Minibinder design against a DUF2958 domain-containing protein

The starting design is a 67-residue minibinder that rests mainly its second and third helices against a DUF2958 domain-containing protein from Verrucomicrobiaceae. All structures here are computed, and every effect reflects a model's rating of the interface, not a measurement.

Target sequence: MPLIPEHLRRELVLNYRITDVAPHAEVATPDHRPEVRLFTPNANAVWLLTELNPDTNVAFGLGDLGVGSPELGYIDLDELEALAAVEGFEIEVDLEFDTMRRLSEWAERARVAGRIEDW

Starting binder: MRKKRRYSGDYSIIEYPIFLFMVPQKLKTVKDPKKRKILEELKELMIEAPNMDQMDDLMDIAEGLLE

Folding the sequences together gives this model.
Amino acid sequence: MPLIPEHLRRELVLNYRITDVAPHAEVATPDHRPEVRLFTPNANAVWLLTELNPDTNVAFGLGDLGVGSPELGYIDLDELEALAAVEGFEIEVDLEFDTMRRLSEWAERARVAGRIEDW
Amino acid sequence: MRKKRRYSGDYSIIEYPIFLFMVPQKLKTVKDPKKRKILEELKELMIEAPNMDQMDDLMDIAEGLLE
């Protein structure tokens, strides 16, 4: 079963395509709102995703592995799905996640708090 | 860049159709092949039913391209 439902995957891919167009127009890339929250119900990891490259299956967003160092970066969904297949390690999508805040705002707040917190 | 609406209210209903038509109108007059290619890609993205924040981002790109 895919980790990210198709309708949310579409939103991430659309954001990726918008980001890909901006440099060609010599315009700054947008600061997207995260469309997807992934979490580990039995651990302390959270990922907030804004973009997904559909050719590589690599997402972009804010990751927090529960070790006090939330960071912006690329997240390989093939690797994440492989981890979710390990018995006892579960990753779930938060189907009720909806935010008005931009990724940069999430990242700054997480940097100060040392973890991704809802606000 | 600030947007707090997804797609709601009279504002979104009115602005969305205006945005959707502006790029085809510009394609009638812009001659620069590089700008034309980018405008065609923006048109395709606007057809994909972007949410309001995505549409605003697309319009910002179009405006920056044409300045």

From binder helix 2, Ile38 touches target His24 and Ala25, Leu42 meets Val21, and Leu45 covers Arg17 and Ile18. From helix 3, Leu58, Ile61 and Leu65 lie against target Ile18, Ala22 and Ala25, respectively, and Asp57 against Pro30. Binder Gln54 hydrogen-bonds to target Glu11 and Asn15. Salt bridges join binder Asp53 to target Arg33 and Arg102, and binder Arg6 to target Glu35 and Asp98. Each trial mutates the best design so far, initially this one.

Trial 1. What do K3L and Q54G do? Result: They are predicted to destabilize the complex severely, leaving no reliable pose. Binder Lys3 has no lasting target contact, but Gln54 both makes hydrogen bonds and rests on target Leu14 and Ile18. Glycine offers no side chain and favors helices poorly, making it the likelier cause.

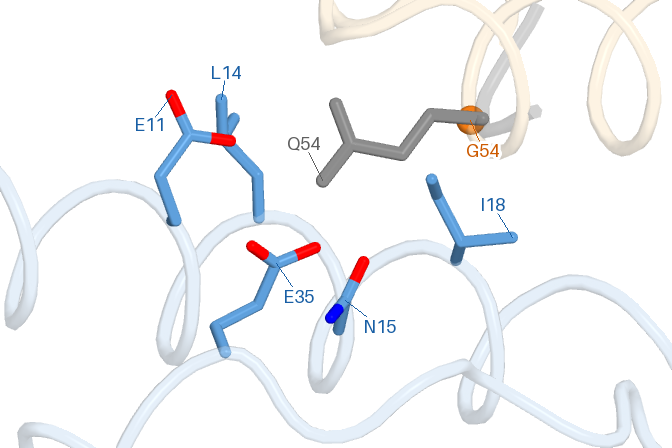
Q54G near target Glu11, Asn15 and Ile18, with the old side chain gray, the new orange and target residues blue. Each close-up shows one of several predicted models, with close polar atoms joined by dashes; a bond that most other predictions lack is treated as absent in the text.

Trial 2. How do L45I and D57F fare? Result: Predicted binding is essentially unchanged, so neither is kept. Ile45 preserves leucine's contacts with target Arg17 and Ile18, while Phe57 reaches target His32 as well as Pro30. Polar links appear elsewhere and binder Ile38 leaves target Ala25, with no net benefit.

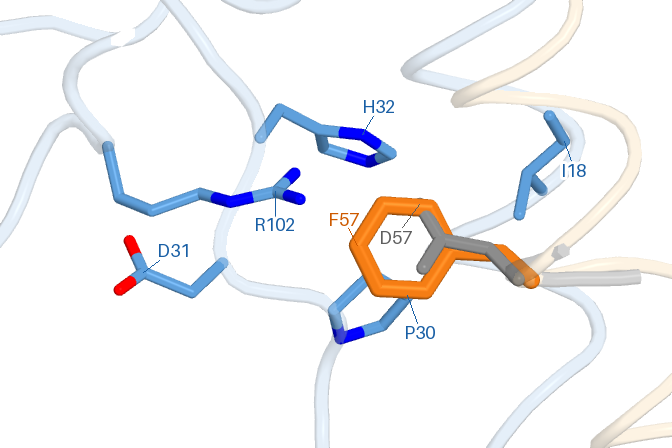
D57F beside target Pro30 and His32.

Trial 3. What follows from L45F with L58A? Result: The variant is expected to be a much weaker binder, and its placement is uncertain. Both original leucines touch target Ile18. Enlarging one and shrinking the other plausibly spoils the fit around this hydrophobic side chain.

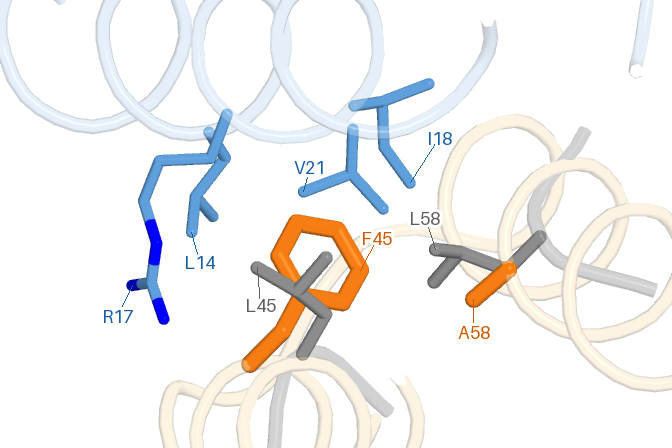
L45F and L58A around target Arg17 and Ile18.

Trial 4. What happens with L45K and E48R? Result: The pair is predicted to diminish binding sharply, and no dependable pose emerges. Binder Leu45 lies against target Arg17, which Glu48 grazes. Placing positive charges beside that arginine may cause repulsion while sacrificing leucine's hydrophobic packing.

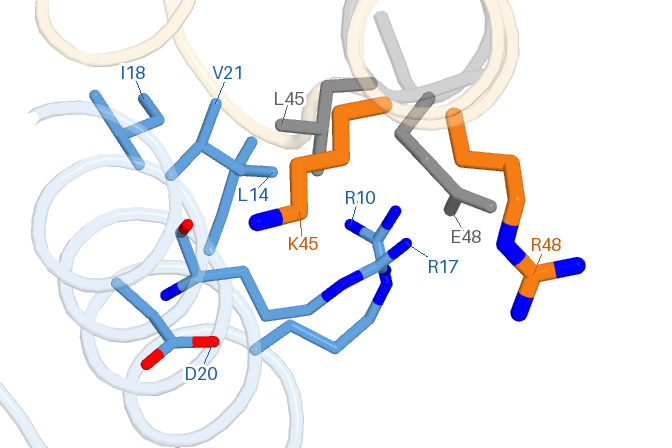
L45K and E48R near target Arg17 and Ile18, with the variant overlaid on the earlier pose.

Trial 5. How does the complex respond to K3R and I61R? Result: A large destabilization is predicted, with no convincing docking. K3R conserves charge at a position without steady contact. Suspicion therefore falls on I61R, which puts a long, charged side chain where isoleucine meets the small, nonpolar target Ala22.

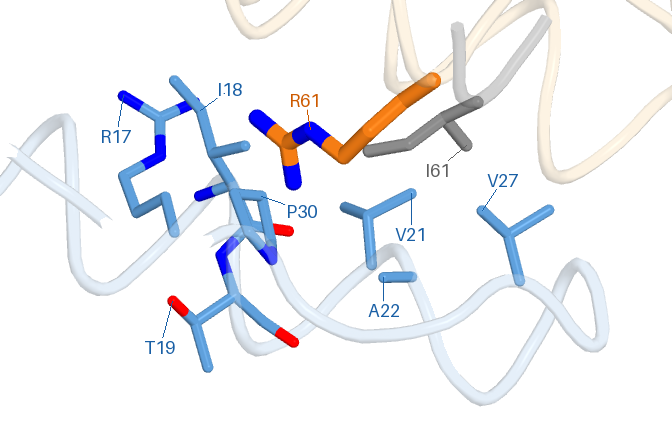
I61R near target Val21 and Ala22, superimposed on the earlier pose.

Trial 6. What is the effect of M1L and I38V? Result: Expected binding stays about level, and the starting design remains. Binder position 1 makes no persistent contact either way. The shorter Val38 keeps target His24 but loses Ala25, suggesting that the latter contact is dispensable.

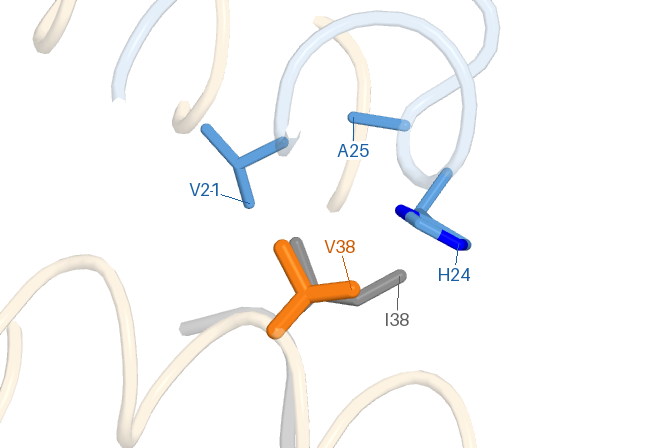
I38V beside target His24 and Ala25.

Trial 7. Where do D53T and L65I lead? Result: They are predicted to diminish binding, and the pose becomes uncertain. Neutral threonine cannot reproduce aspartate's salt bridges to target Arg33 and Arg102. Isoleucine also alters the shape facing target Ala25, so either mutation could contribute.

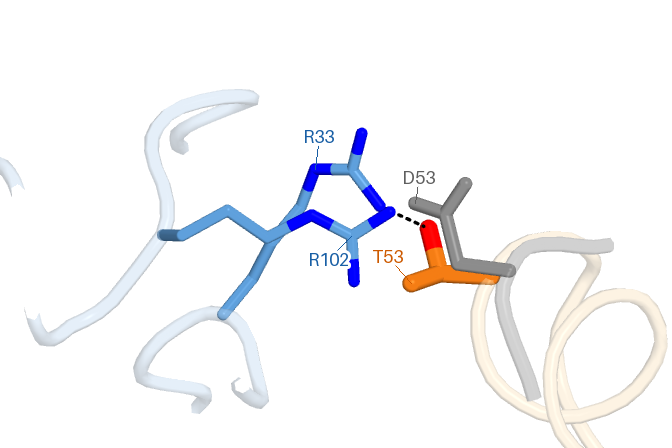
D53T with target Arg33 and Arg102.

Trial 8. What about L42E and D53N? Result: A weaker binder is expected, without a trustworthy pose. Glu42 introduces charge where leucine touches the nonpolar target Val21. Asn53 keeps aspartate's shape but lacks the charge that attracts the target arginines. Both are plausible costs.

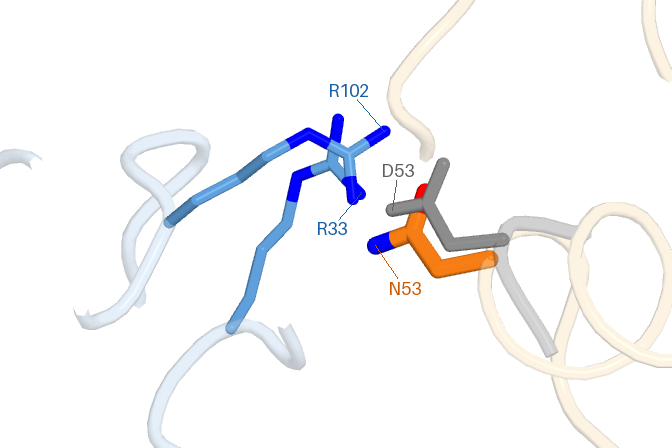
D53N with target Arg33 and Arg102.

Trial 9. What comes of K3L and P50G? Result: These mutations are predicted to destabilize the complex, leaving its arrangement unresolved. Binder Lys3 has no steady partner and Pro50 only brushes target Leu14, so contacts explain little. Glycine may make the loop between helices 2 and 3 too flexible.

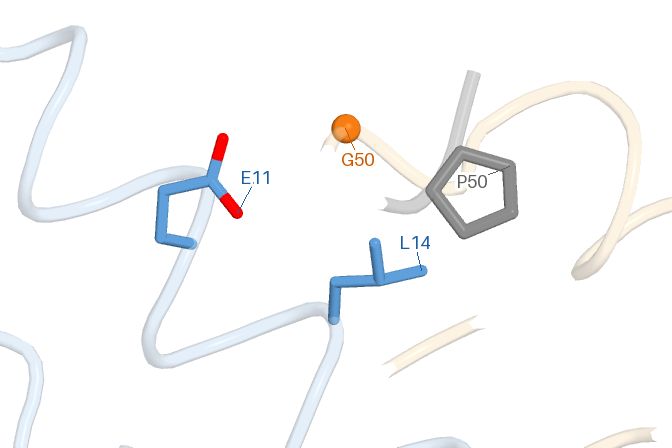
P50G near target Glu11 and Leu14.

Trial 10. How do L42N and L45V affect binding? Result: They are predicted to diminish it greatly, and the binder finds no clear position. Polar asparagine replaces the leucine on target Val21, and shorter valine replaces the one on target Arg17 and Ile18. Together they probably thin the hydrophobic face of helix 2.

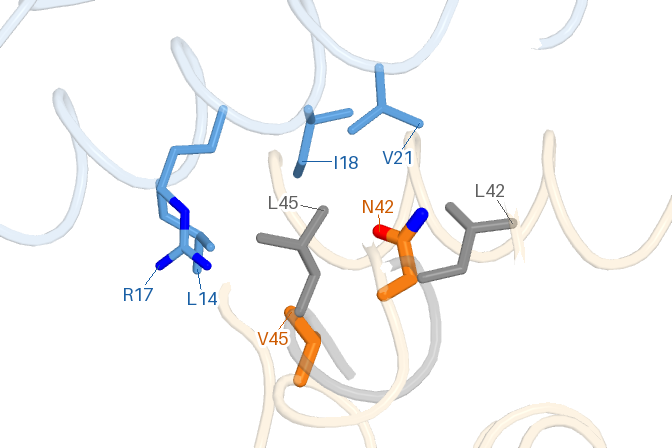
L45V and L42N near target Ile18 and Val21, overlaid on the earlier pose.

Trial 11. What do L58K and L65F bring? Result: The complex is predicted to be strongly destabilized, with no credible pose. Lysine brings charge to the contact with target Ile18, and phenylalanine adds bulk opposite target Ala25. Either could unseat helix 3.

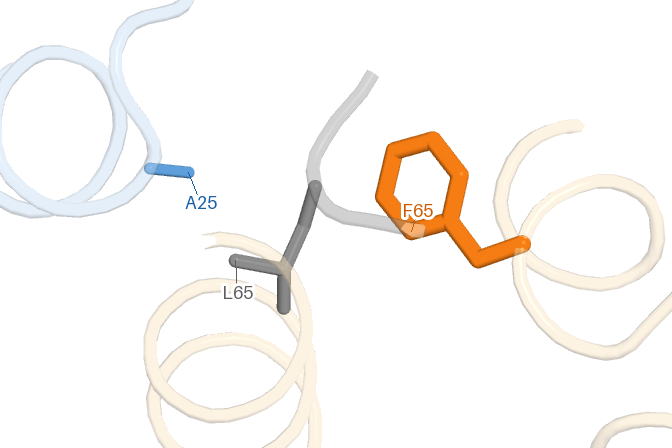
L65F opposite target Ala25, superimposed on the earlier pose.

Trial 12. How does K3D with I61L compare? Result: This is expected to be a weaker binder, and its docking is doubtful. K3D reverses a charge with no regular target partner. Leucine remains hydrophobic but branches differently from isoleucine, which may suit the surface around target Ala22 less well.

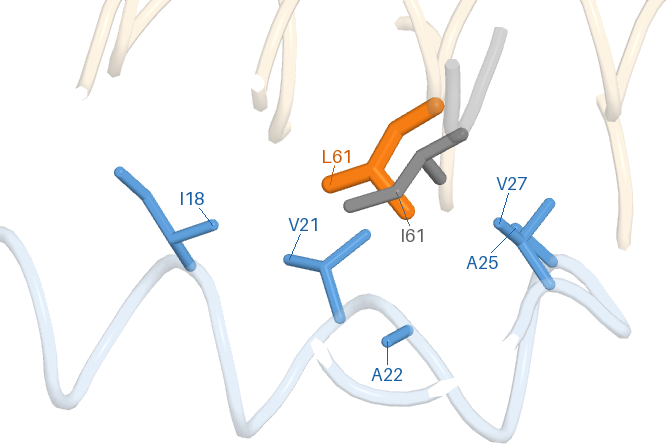
I61L near target Ala22, Ala25 and Val27.

Trial 13. What happens under I38F and Q54I? Result: Predicted binding falls steeply, and no pose is well supported. Phe38 adds bulk where isoleucine meets target His24 and Ala25. Ile54 cannot make glutamine's side-chain hydrogen bonds to target Glu11 and Asn15. Together with trial 1, this suggests that those bonds matter.

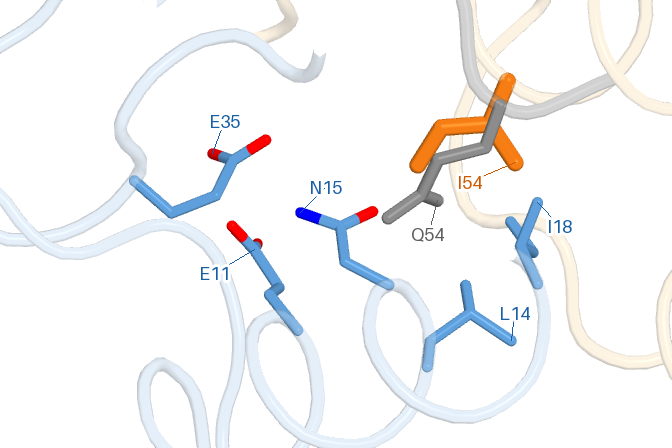
Q54I among target Glu11, Leu14, Asn15 and Ile18.

Trial 14. What do R2I and L42M change? Result: The pair is predicted to destabilize the complex, whose geometry becomes unclear. Binder Arg2 holds no steady contact, and methionine preserves hydrophobic character opposite target Val21. Its greater flexibility might matter, but the contacts give no firm explanation.

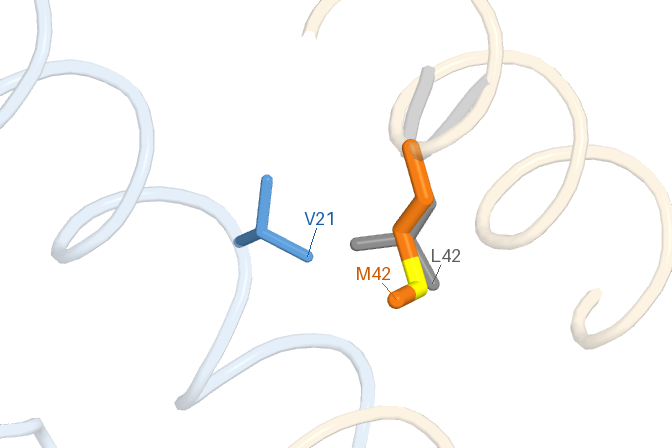
L42M beside target Val21.

Trial 15. How do R5K and F21K perform? Result: They are predicted to boost binding, and both enter the best design so far. Binder position 5 loses a glancing touch on target Met100, and position 21, in helix 1, has no stable contact before or after. The pose shifts, adding a backbone hydrogen bond between binder Glu48 and target Arg10 and a hydrogen bond between binder Asn51 and target Glu11. The effect seems indirect, and since these bonds also appear in trial 2, they may not explain it.

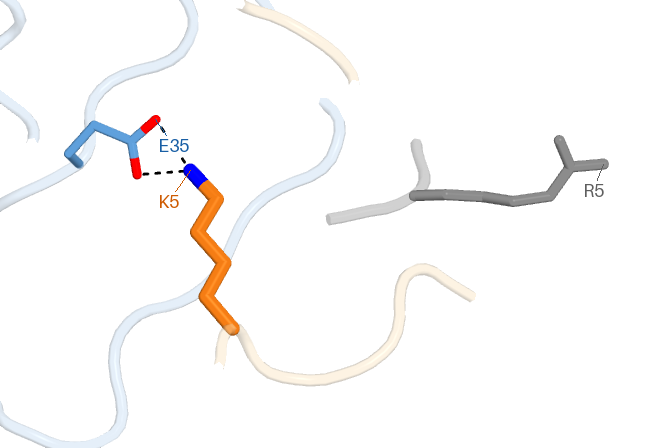
R5K near target Glu35, with the old binder overlaid on the new pose.

Trial 16. What follows from E48S and D53N? Result: The variant is expected to be a weaker binder than the trial 15 design. Ser48 loses the backbone hydrogen bond to target Arg10 and now only skims Leu14. Asn53 still touches target Arg33, but a hydrogen bond replaces the salt bridge. As in trials 7 and 8, losing this negative charge may be costly.

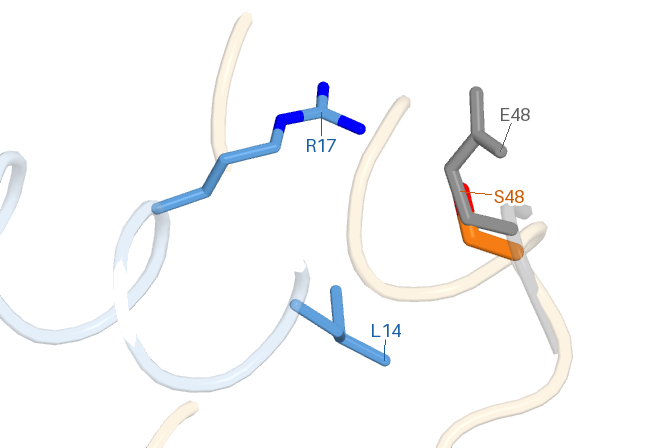
E48S near target Leu14 and Arg17.

Trial 17. What is the outcome of E41Q and I61L? Result: They are predicted to destabilize the complex markedly. Gln41 loses glutamate's faint contact with target Val21, while Leu61 keeps target Ala22 and adds Val27. Such modest contact changes hardly explain the drop, though leucine at position 61 also accompanies the loss in trial 12.

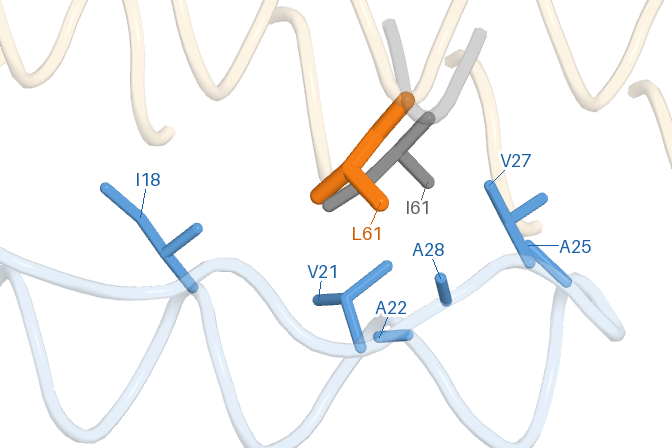
I61L with target Ala22 and Val27.

Trial 18. How do P50E and D57F fare? Result: A stronger binder is expected, and both mutations are carried forward. Where Pro50 only grazes target Leu14, Glu50 forms a salt bridge with target Arg10 and lies against Glu11, despite their like charges. Phe57 extends from target Pro30 to His32, both suitable partners for an aromatic ring. As the pose shifts, binder Glu41 pairs with target Arg17, Asp53 regains Arg102, and Ile61 reaches Ala25. Binder Ile38 leaves target Ala25, Leu42 leaves Val21, and the Glu48 backbone bond disappears. D57F also appears in the neutral trial 2, so Glu50 may matter more, but neither is tested alone.

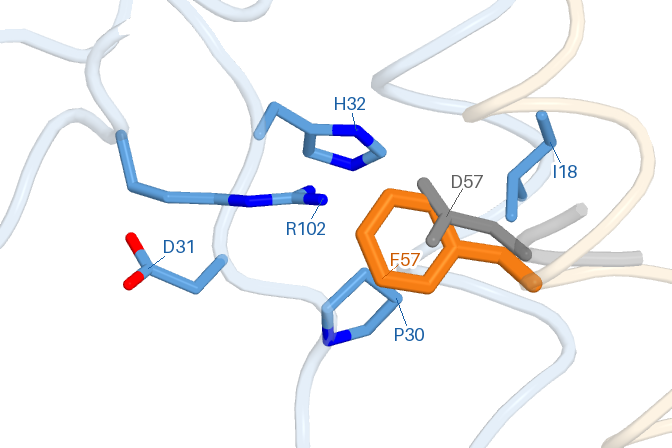
D57F against target Pro30 and His32.

Trial 19. What do L42V and D60Q do? Result: They are predicted to diminish binding substantially, and neither is kept. Binder Leu42 now has no steady target contact, Val42 just grazes target Val21, and position 60 skims target Val27 before and after. Binder Ile61 even gains contacts with both valines, so the interface offers no clear explanation. Valine's poorer helix-forming tendency might contribute.

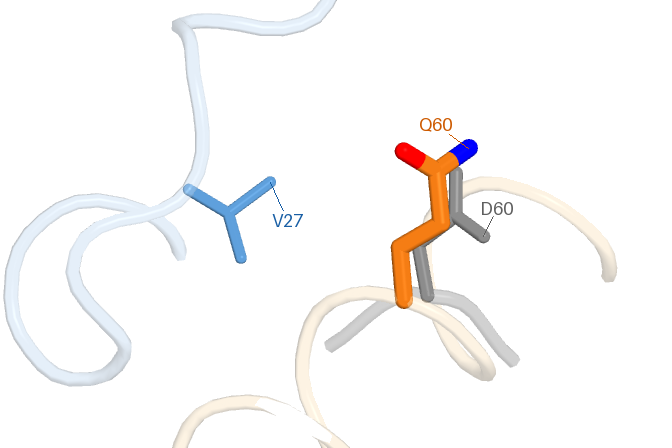
D60Q beside target Val27.

The best design overall comes from trial 18 and carries R5K, F21K, P50E and D57F. It is expected to be a much stronger binder than the start, and its interface is modelled with confidence.

Final binder: MRKKKRYSGDYSIIEYPIFLKMVPQKLKTVKDPKKRKILEELKELMIEAENMDQMDFLMDIAEGLLE

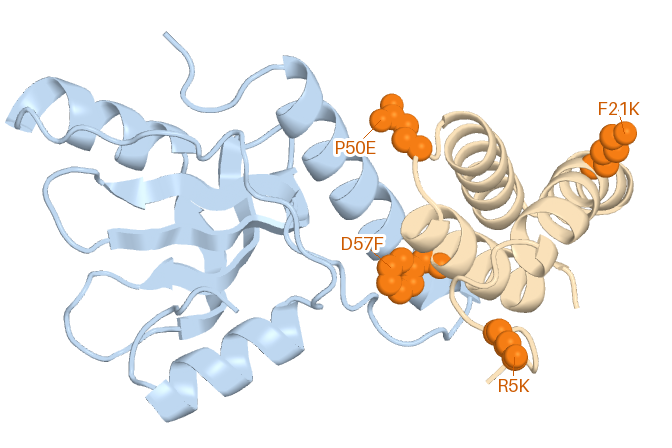
The final complex, with the target pale blue, the binder pale orange and side chains that differ from the start as orange spheres.

What does this target want from a binder? Because mutations come in pairs, each preference is an inference. The predictions favor aliphatic side chains along the target's Ile18, Val21, Ala22 and Ala25: leucine at binder position 45 (isoleucine seems tolerated), Leu58, Ile61 and Leu65. Position 38 accepts isoleucine or valine against target His24. Leu42 is best retained despite losing its contact, since every variant replacing it fares worse.

Around this core, the predictions favor binder Gln54 for hydrogen bonds to target Glu11 and Asn15, and an aromatic Phe57 is compatible with target Pro30 and His32. Acidic binder residues suit the target's arginines: Asp53 for Arg33 and Arg102, Glu41 and Glu48 for Arg17, and Glu50 for Arg10. The predictions argue against neutralizing Asp53, stripping the amide from Gln54, placing positive charge near target Arg17, or putting charged or very differently sized side chains into the hydrophobic contacts.